Designing a minibinder against an Actinomycetes helix-turn-helix protein

The target was a helix-turn-helix domain-containing protein from Actinomycetes.

Target sequence: MTSRQRPSAARPLSLAPSQAAPPALPQRYLSPEDVAALFGVPLETVYQWRRKRTGPPGFRVGRHLRYDPNAVAQWVADQTGEAA

Starting binder sequence: SNYLKEFEDDPEFLKDARELIDAPGGDMKEFYRNLKHIMLKAFALEDEKMLMAWFEILKKYGFDDLVRQIERYLKEGDEDKIIALLDRLADAA

Backbone model:
Amino acid sequence: MTSRQRPSAARPLSLAPSQAAPPALPQRYLSPEDVAALFGVPLETVYQWRRKRTGPPGFRVGRHLRYDPNAVAQWVADQTGEAA
Amino acid sequence: SNYLKEFEDDPEFLKDARELIDAPGGDMKEFYRNLKHIMLKAFALEDEKMLMAWFEILKKYGFDDLVRQIERYLKEGDEDKIIALLDRLADAA
């Protein structure tokens, strides 16, 4: 995976079950800063999660770390026991 | 010719370098905190070339001994000791 490619193929969400929202809006992935703000933790905590292989799942796009909002939401559900 | 050249077009790297070297606020406590942030990012990305670029910067500014200690911990696979070292240095500064 490198900066020469983009991983954001239109796979997982164009036709996902959460069809309450219109599909025309581009999917936006979260940055580590967005994740830190979402959980109210310092950015360093998000980086610590990544290197210790804990916290919400993320992935690399070149030299950037990104998070799928749906995967983050699922991780939260798993932590709280509020699985749908 | 060096690892820094690979990052000269990376705006996030350049921002981090300016904050580290120009030391906003001008004290060593902030320097070690910025360095910790930089190392944590590099570890999270598993980017060895980025680490080597940071080591080149640190050596240029006279932190050769710190780099040697960090490299020793990396060879041992012990990133936690690196973070603890930087925390101690910031606290002592």

Every structure and every gain or loss in binding was a computational prediction, and none was checked by experiment.

Round 1 made the binder substitutions K41->W and D80->Y, which were computed to be strongly unfavorable. K41, in helix 3, had rested against target Y47, while D80, in helix 6, had formed salt bridges with target R51 and K52. The variant could not be placed reliably on the target, so the lost charge pairs were only a possible cause. The starting design remained the current lead.

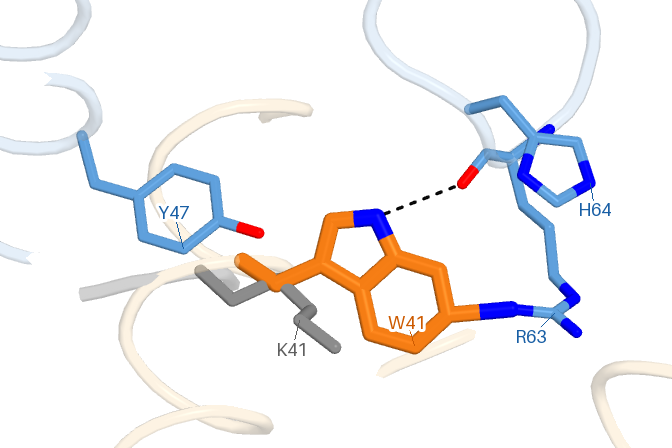
Binder K41->W, with the old side chain in gray, the new one in orange, and target Y47, R63 and H64 in blue. Dashes in these pictures mark polar contacts in a single prediction; some don't hold up in repeat predictions, and the text doesn't count them.

In round 2, E6->D with K41->P was computed to be unfavorable. The backbone of E6, in helix 1, had hydrogen bonded to target R63. No trustworthy complex emerged, but proline tends to break helices and may have distorted helix 3 where it met target Y47.

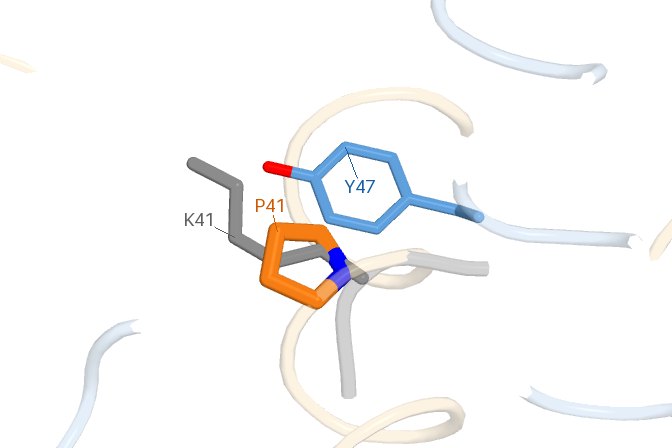
Binder K41->P beside target Y47.

Round 3 paired L40->E with L45->Y, and the computed effect was unfavorable. In helix 3, L40 had lain against target E44, Y47 and Q48, and L45 against target R63, H64 and L65. The new arrangement was uncertain, though glutamate could have repelled target E44, and tyrosine may have been too bulky.

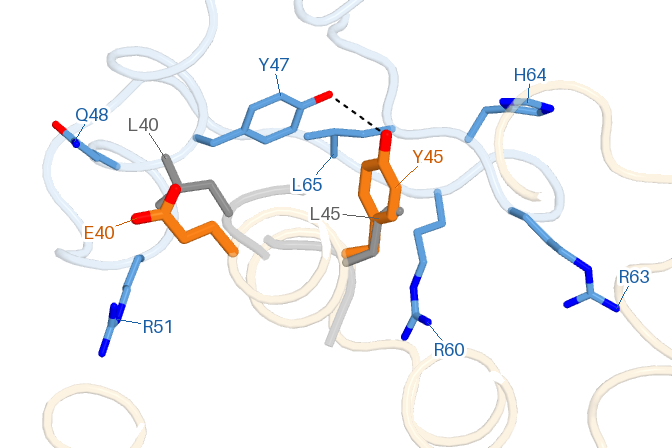
Binder L40->E and L45->Y among target Y47, Q48, R63, H64 and L65.

F7->W and A44->E, in round 4, were computed to be highly unfavorable. F7, in helix 1, had touched target R63, and A44, in helix 3, had nestled against target Y47 and R50, its backbone hydrogen bonding to the latter. With no dependable pose, crowding at the small alanine's site was only a guess.

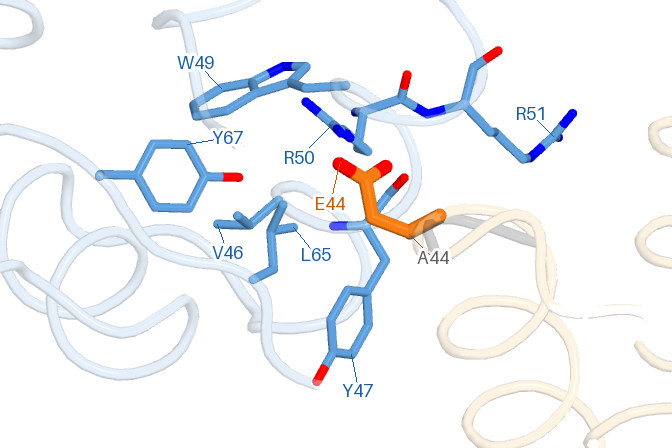
Binder A44->E, laid onto the earlier design's pose, with target Y47, R50 and L65.

Round 5 tried A17->I and H37->R, a pair computed to be neutral and not kept. Position 17, in helix 2, made no lasting contact with either side chain. At position 37, in helix 3, histidine and arginine alike only grazed target L43, E44 and Y47.

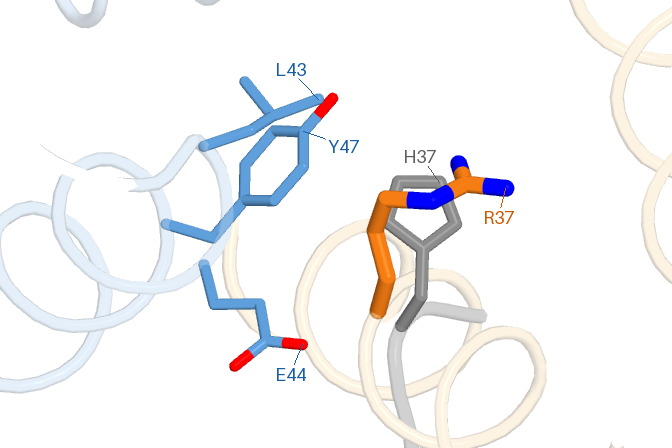
Binder H37->R near target L43, E44 and Y47.

Round 6 tried F43->W and E46->W, which were computed to be strongly favorable. In helix 3, W43 lay against target R51, as the phenylalanine had. In the following loop, E46 had only brushed target R53 and R60, whereas W46 pressed against target R50 and R53 and hydrogen bonded to the backbone of that R50. Binder D80 lost its salt bridge to target K52.

Tryptophan's broad ring suits the flat charged group and long stem of arginine, and its ring NH can donate a hydrogen bond. That plausibly explained the gain, although the two substitutions were not separated here. Both were carried forward in the current lead.

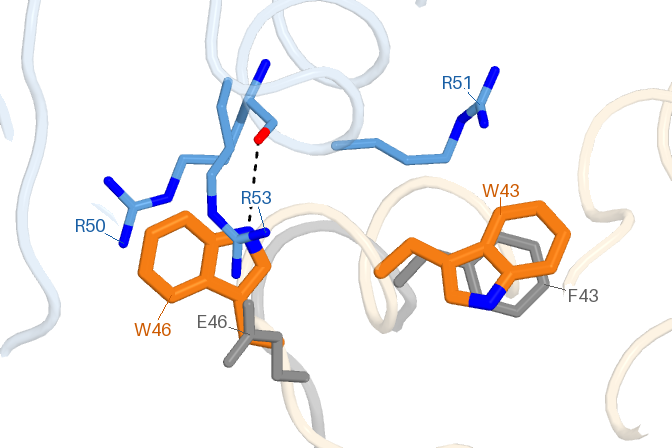
Binder F43->W and E46->W with target R50, R51 and R53.

For K59->R and K60->M, in round 7, predicted binding was essentially unchanged, and neither was retained. These helix 4 positions had no persistent contact with the target before or after.

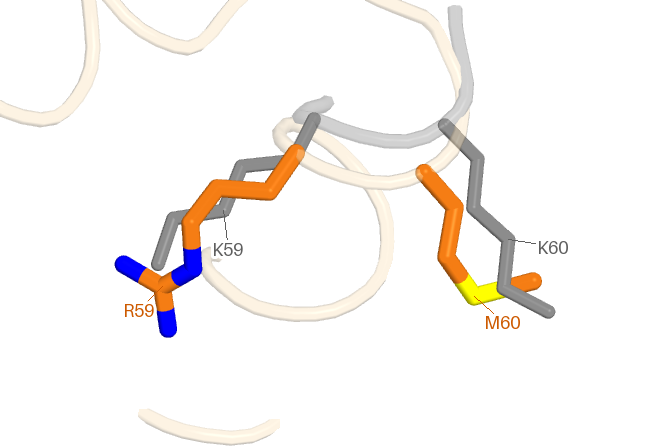
Binder K59->R and K60->M, with no target residue near enough to draw.

Round 8 combined H37->R with K41->R and was computed to be unfavorable. In the current lead, H37 leaned on target L43 and Y47, but R37 merely skimmed target E44 and Y47. R41 kept the lysine's contact with target Y47 and added a hydrogen bond to the backbone of target R63. Losing the histidine's fit, now closer than in round 5, may have outweighed that bond.

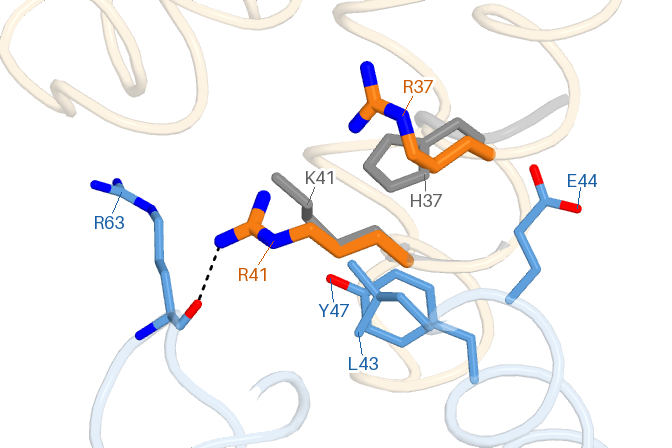
Binder H37->R and K41->R with target L43, E44, Y47 and R63.

In round 9, H37->R and E79->Q were computed to be markedly unfavorable. R37 again made only glancing contact. E79, in helix 6, had formed a salt bridge with target R51, while Q79 stayed against that arginine with just a hydrogen bond. Binder K36 gained contact with target E44. The larger setback than in round 8 suggested that the charge at 79 mattered, though this variant also lacked R41.

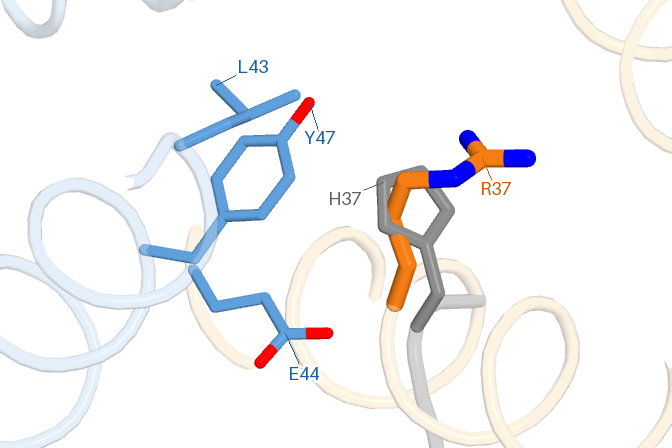
Binder H37->R alongside target L43, E44 and Y47.

Round 10 brought M39->I and W46->E, with a strongly unfavorable computed result. Position 39, in helix 3, never steadily engaged the target. E46 gave up the tryptophan's hold on target R50 and R53, and binder A44 lost its hydrogen bond to target R50. Other contacts came and went, but the missing ring seemed the likeliest cause.

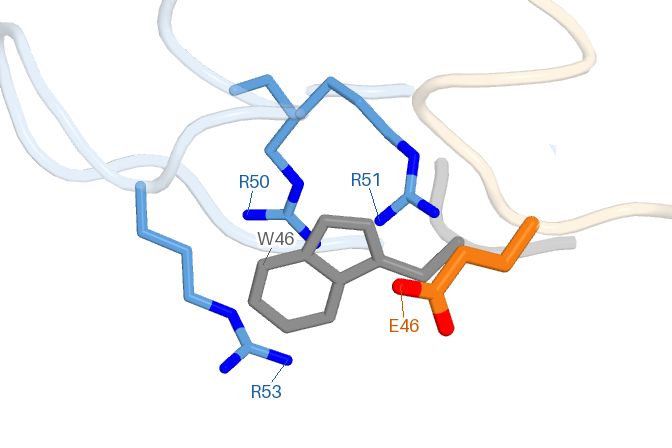
Binder W46->E with target R50, R51 and R53.

A44->M with W46->E, in round 11, was computed to be very unfavorable. No reliable complex was obtained. The pair removed the ring lying on target R50 and R53 and put a long side chain where alanine had fitted against target Y47 and R50, and either could have hurt.

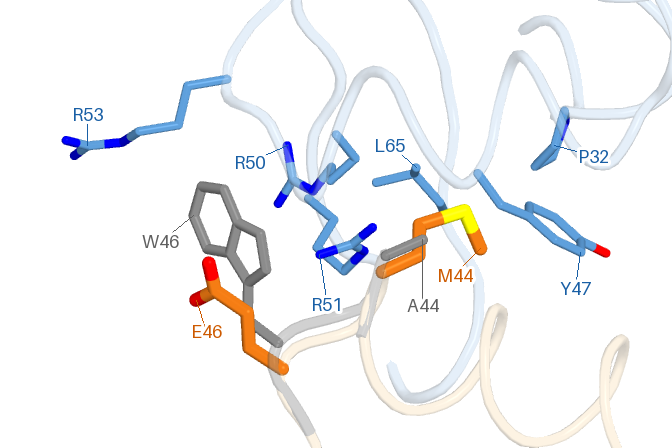
Binder A44->M and W46->E near target Y47, R50, R51 and R53.

Round 12 introduced L45->V and M50->I, computed to be strongly unfavorable. L45 had reached target R60, R63, H64 and L65, and M50, in helix 4, had met target R63. The variant's placement was unresolved, but side chains that branch near the backbone may have lacked the reach or shape for this patch.

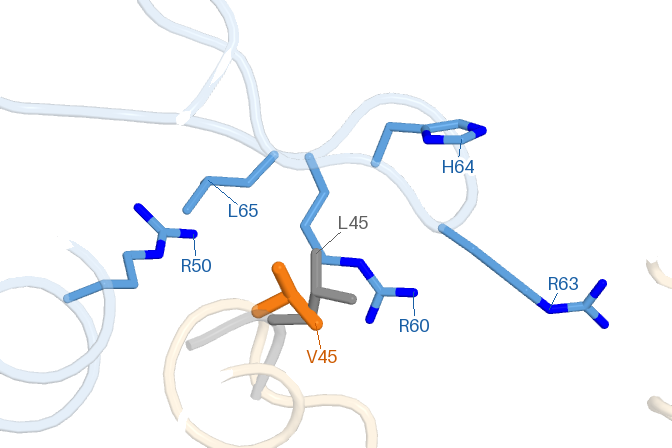
Binder L45->V, overlaid on the earlier design's pose, with target R60, R63, H64 and L65.

The computed effect of L40->Q and A44->Q, in round 13, was heavily unfavorable. Both original side chains had offered nonpolar surface to target Y47. Polar glutamines probably suited that ring less well, and added bulk at 44, although no convincing pose was available to show it.

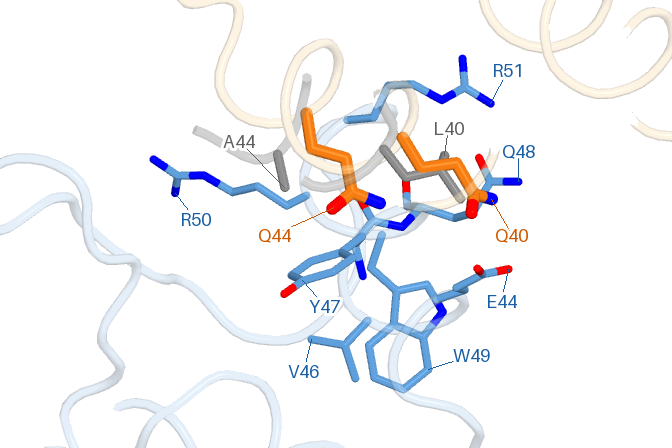
Binder L40->Q and A44->Q, laid onto the earlier design's pose, with target E44, Y47, Q48 and R50.

Round 14 made H37->R and W43->F, and was computed to be strongly unfavorable. H37 had contacted target L43 and Y47, and W43 had covered target R51. The variant found no well-defined position. Since other R37 variants had found one, the smaller ring at 43 probably contributed to the loss.

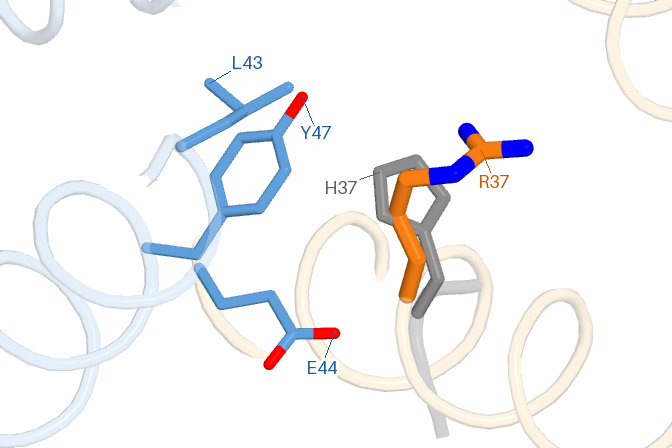
Binder H37->R next to target L43, E44 and Y47.

In round 15, K41->R and F55->V were computed to be favorable. As in round 8, R41 stayed against target Y47 and hydrogen bonded to the backbone of target R63, presumably helped by arginine's longer reach. Position 55, in helix 4, had no stable target contact either way. The contacts pointed to R41, without excluding an indirect effect of V55, and both joined the current lead.

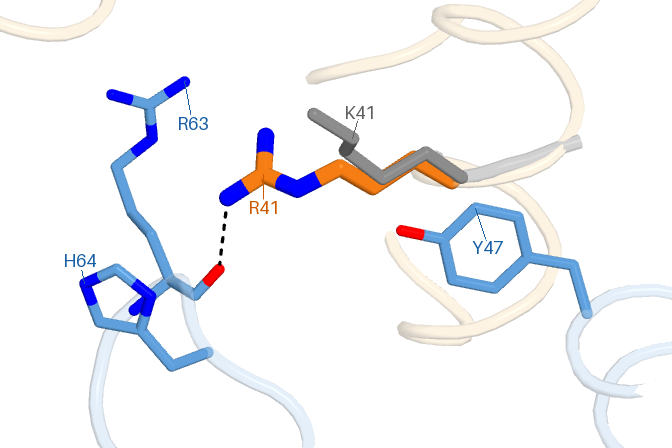
Binder K41->R with target Y47, R63 and H64.

Round 16 tested W46->E with M50->L, a combination computed to be highly unfavorable. E46 scarcely reached target R53 and R60, losing the ring contacts and the hydrogen bond to target R50. L50 only brushed target R63, where methionine had fitted closely. Two arginine sites thus loosened together.

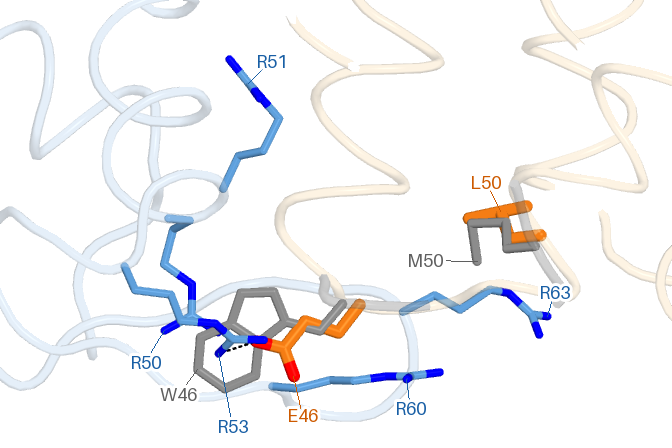
Binder W46->E and M50->L with target R50, R53, R60 and R63.

R41->K and I83->F followed in round 17 and were computed to be unfavorable. K41 still met target Y47 but lost the hydrogen bond to target R63. In helix 6, F83 settled against target R51, which isoleucine had hardly touched, while binder E79 lost its close fit there. The ring may simply have displaced an existing partner.

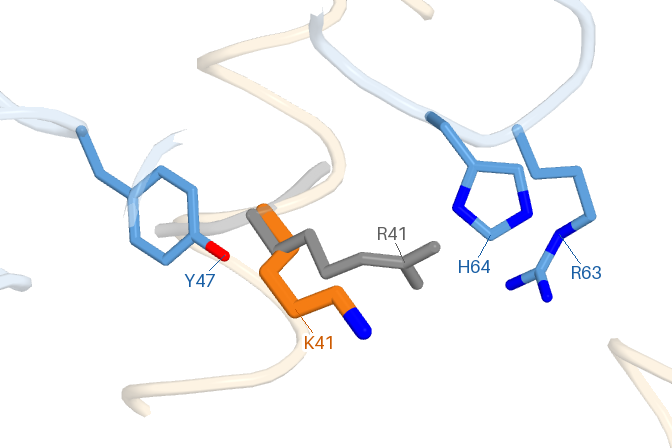
Binder R41->K near target Y47, R63 and H64.

Round 18 joined R41->K to W46->E, for an unfavorable computed outcome. The hydrogen bonds from these side chains to the backbones of target R63 and R50 disappeared, along with the tryptophan's ring contacts. This time E46 formed a salt bridge with target R53, which may explain why the penalty was milder than in other rounds with W46->E.

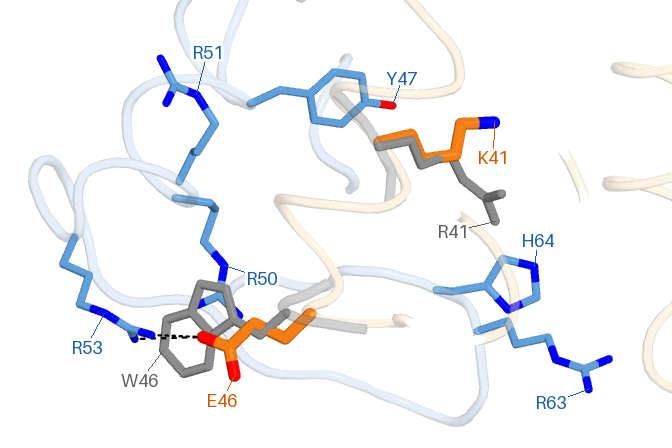
Binder R41->K and W46->E with target Y47, R50, R53 and R63.

In round 19, E12->W and D16->N were computed to make no appreciable difference and were not adopted. Both lay in helix 2. E12 had faintly touched target H64, whereas W12 and either residue at 16 made no steady contact. Binder M50 lost its contact with target R63 at no evident cost.

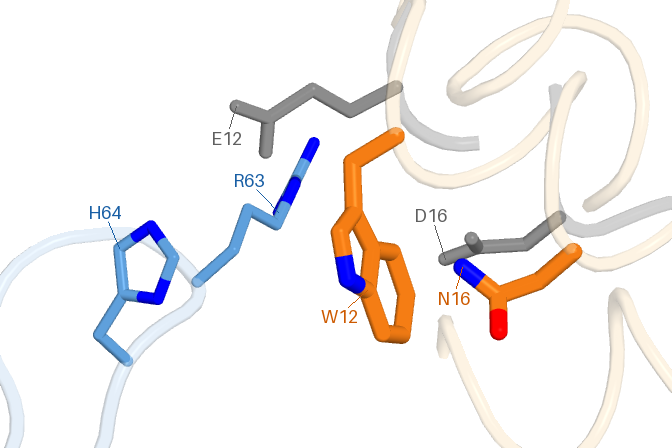
Binder E12->W and D16->N with target R63 and H64.

The best design overall came from round 15. It carried K41->R, F43->W, E46->W and F55->V, together computed to be strongly favorable relative to the start, with a confidently predicted interface.

Final binder sequence: SNYLKEFEDDPEFLKDARELIDAPGGDMKEFYRNLKHIMLRAWALWDEKMLMAWVEILKKYGFDDLVRQIERYLKEGDEDKIIALLDRLADAA

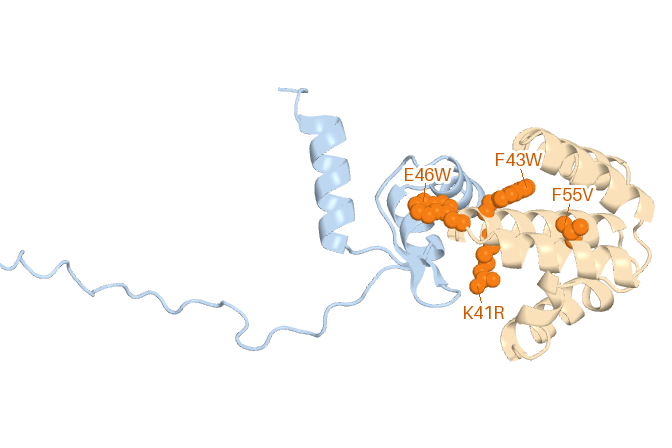
The whole final complex, with the target pale blue, the binder pale orange and the side chains that differ from the start as orange spheres.

For this arginine-rich target surface, the predictions favored large aromatic side chains, with binder W43 against target R51 and binder W46 against target R50 and R53. Around target Y47, they favored a helix presenting histidine at 37, nonpolar leucine at 40, small alanine at 44, and an arginine at 41 able to reach the backbone of target R63. Binder L45 supplied nonpolar contact with target R60, R63, H64 and L65. Salt bridges completed the modelled interface, joining binder D10 to target R63, binder D47 to target R60, binder E79 and D80 to target R51, and binder K36 to target E44.

The predictions disfavored variants with polar residues at binder position 40, larger ones at 44, valine or tyrosine at 45, proline or tryptophan at 41, a lost charge at 79 or 80, or arginine at 37 once the tryptophans were present. Because substitutions came in pairs, each of these preferences remained an inference. The most repeated was at 46, where tryptophan was preferred to glutamate even though the target residues facing it were positively charged.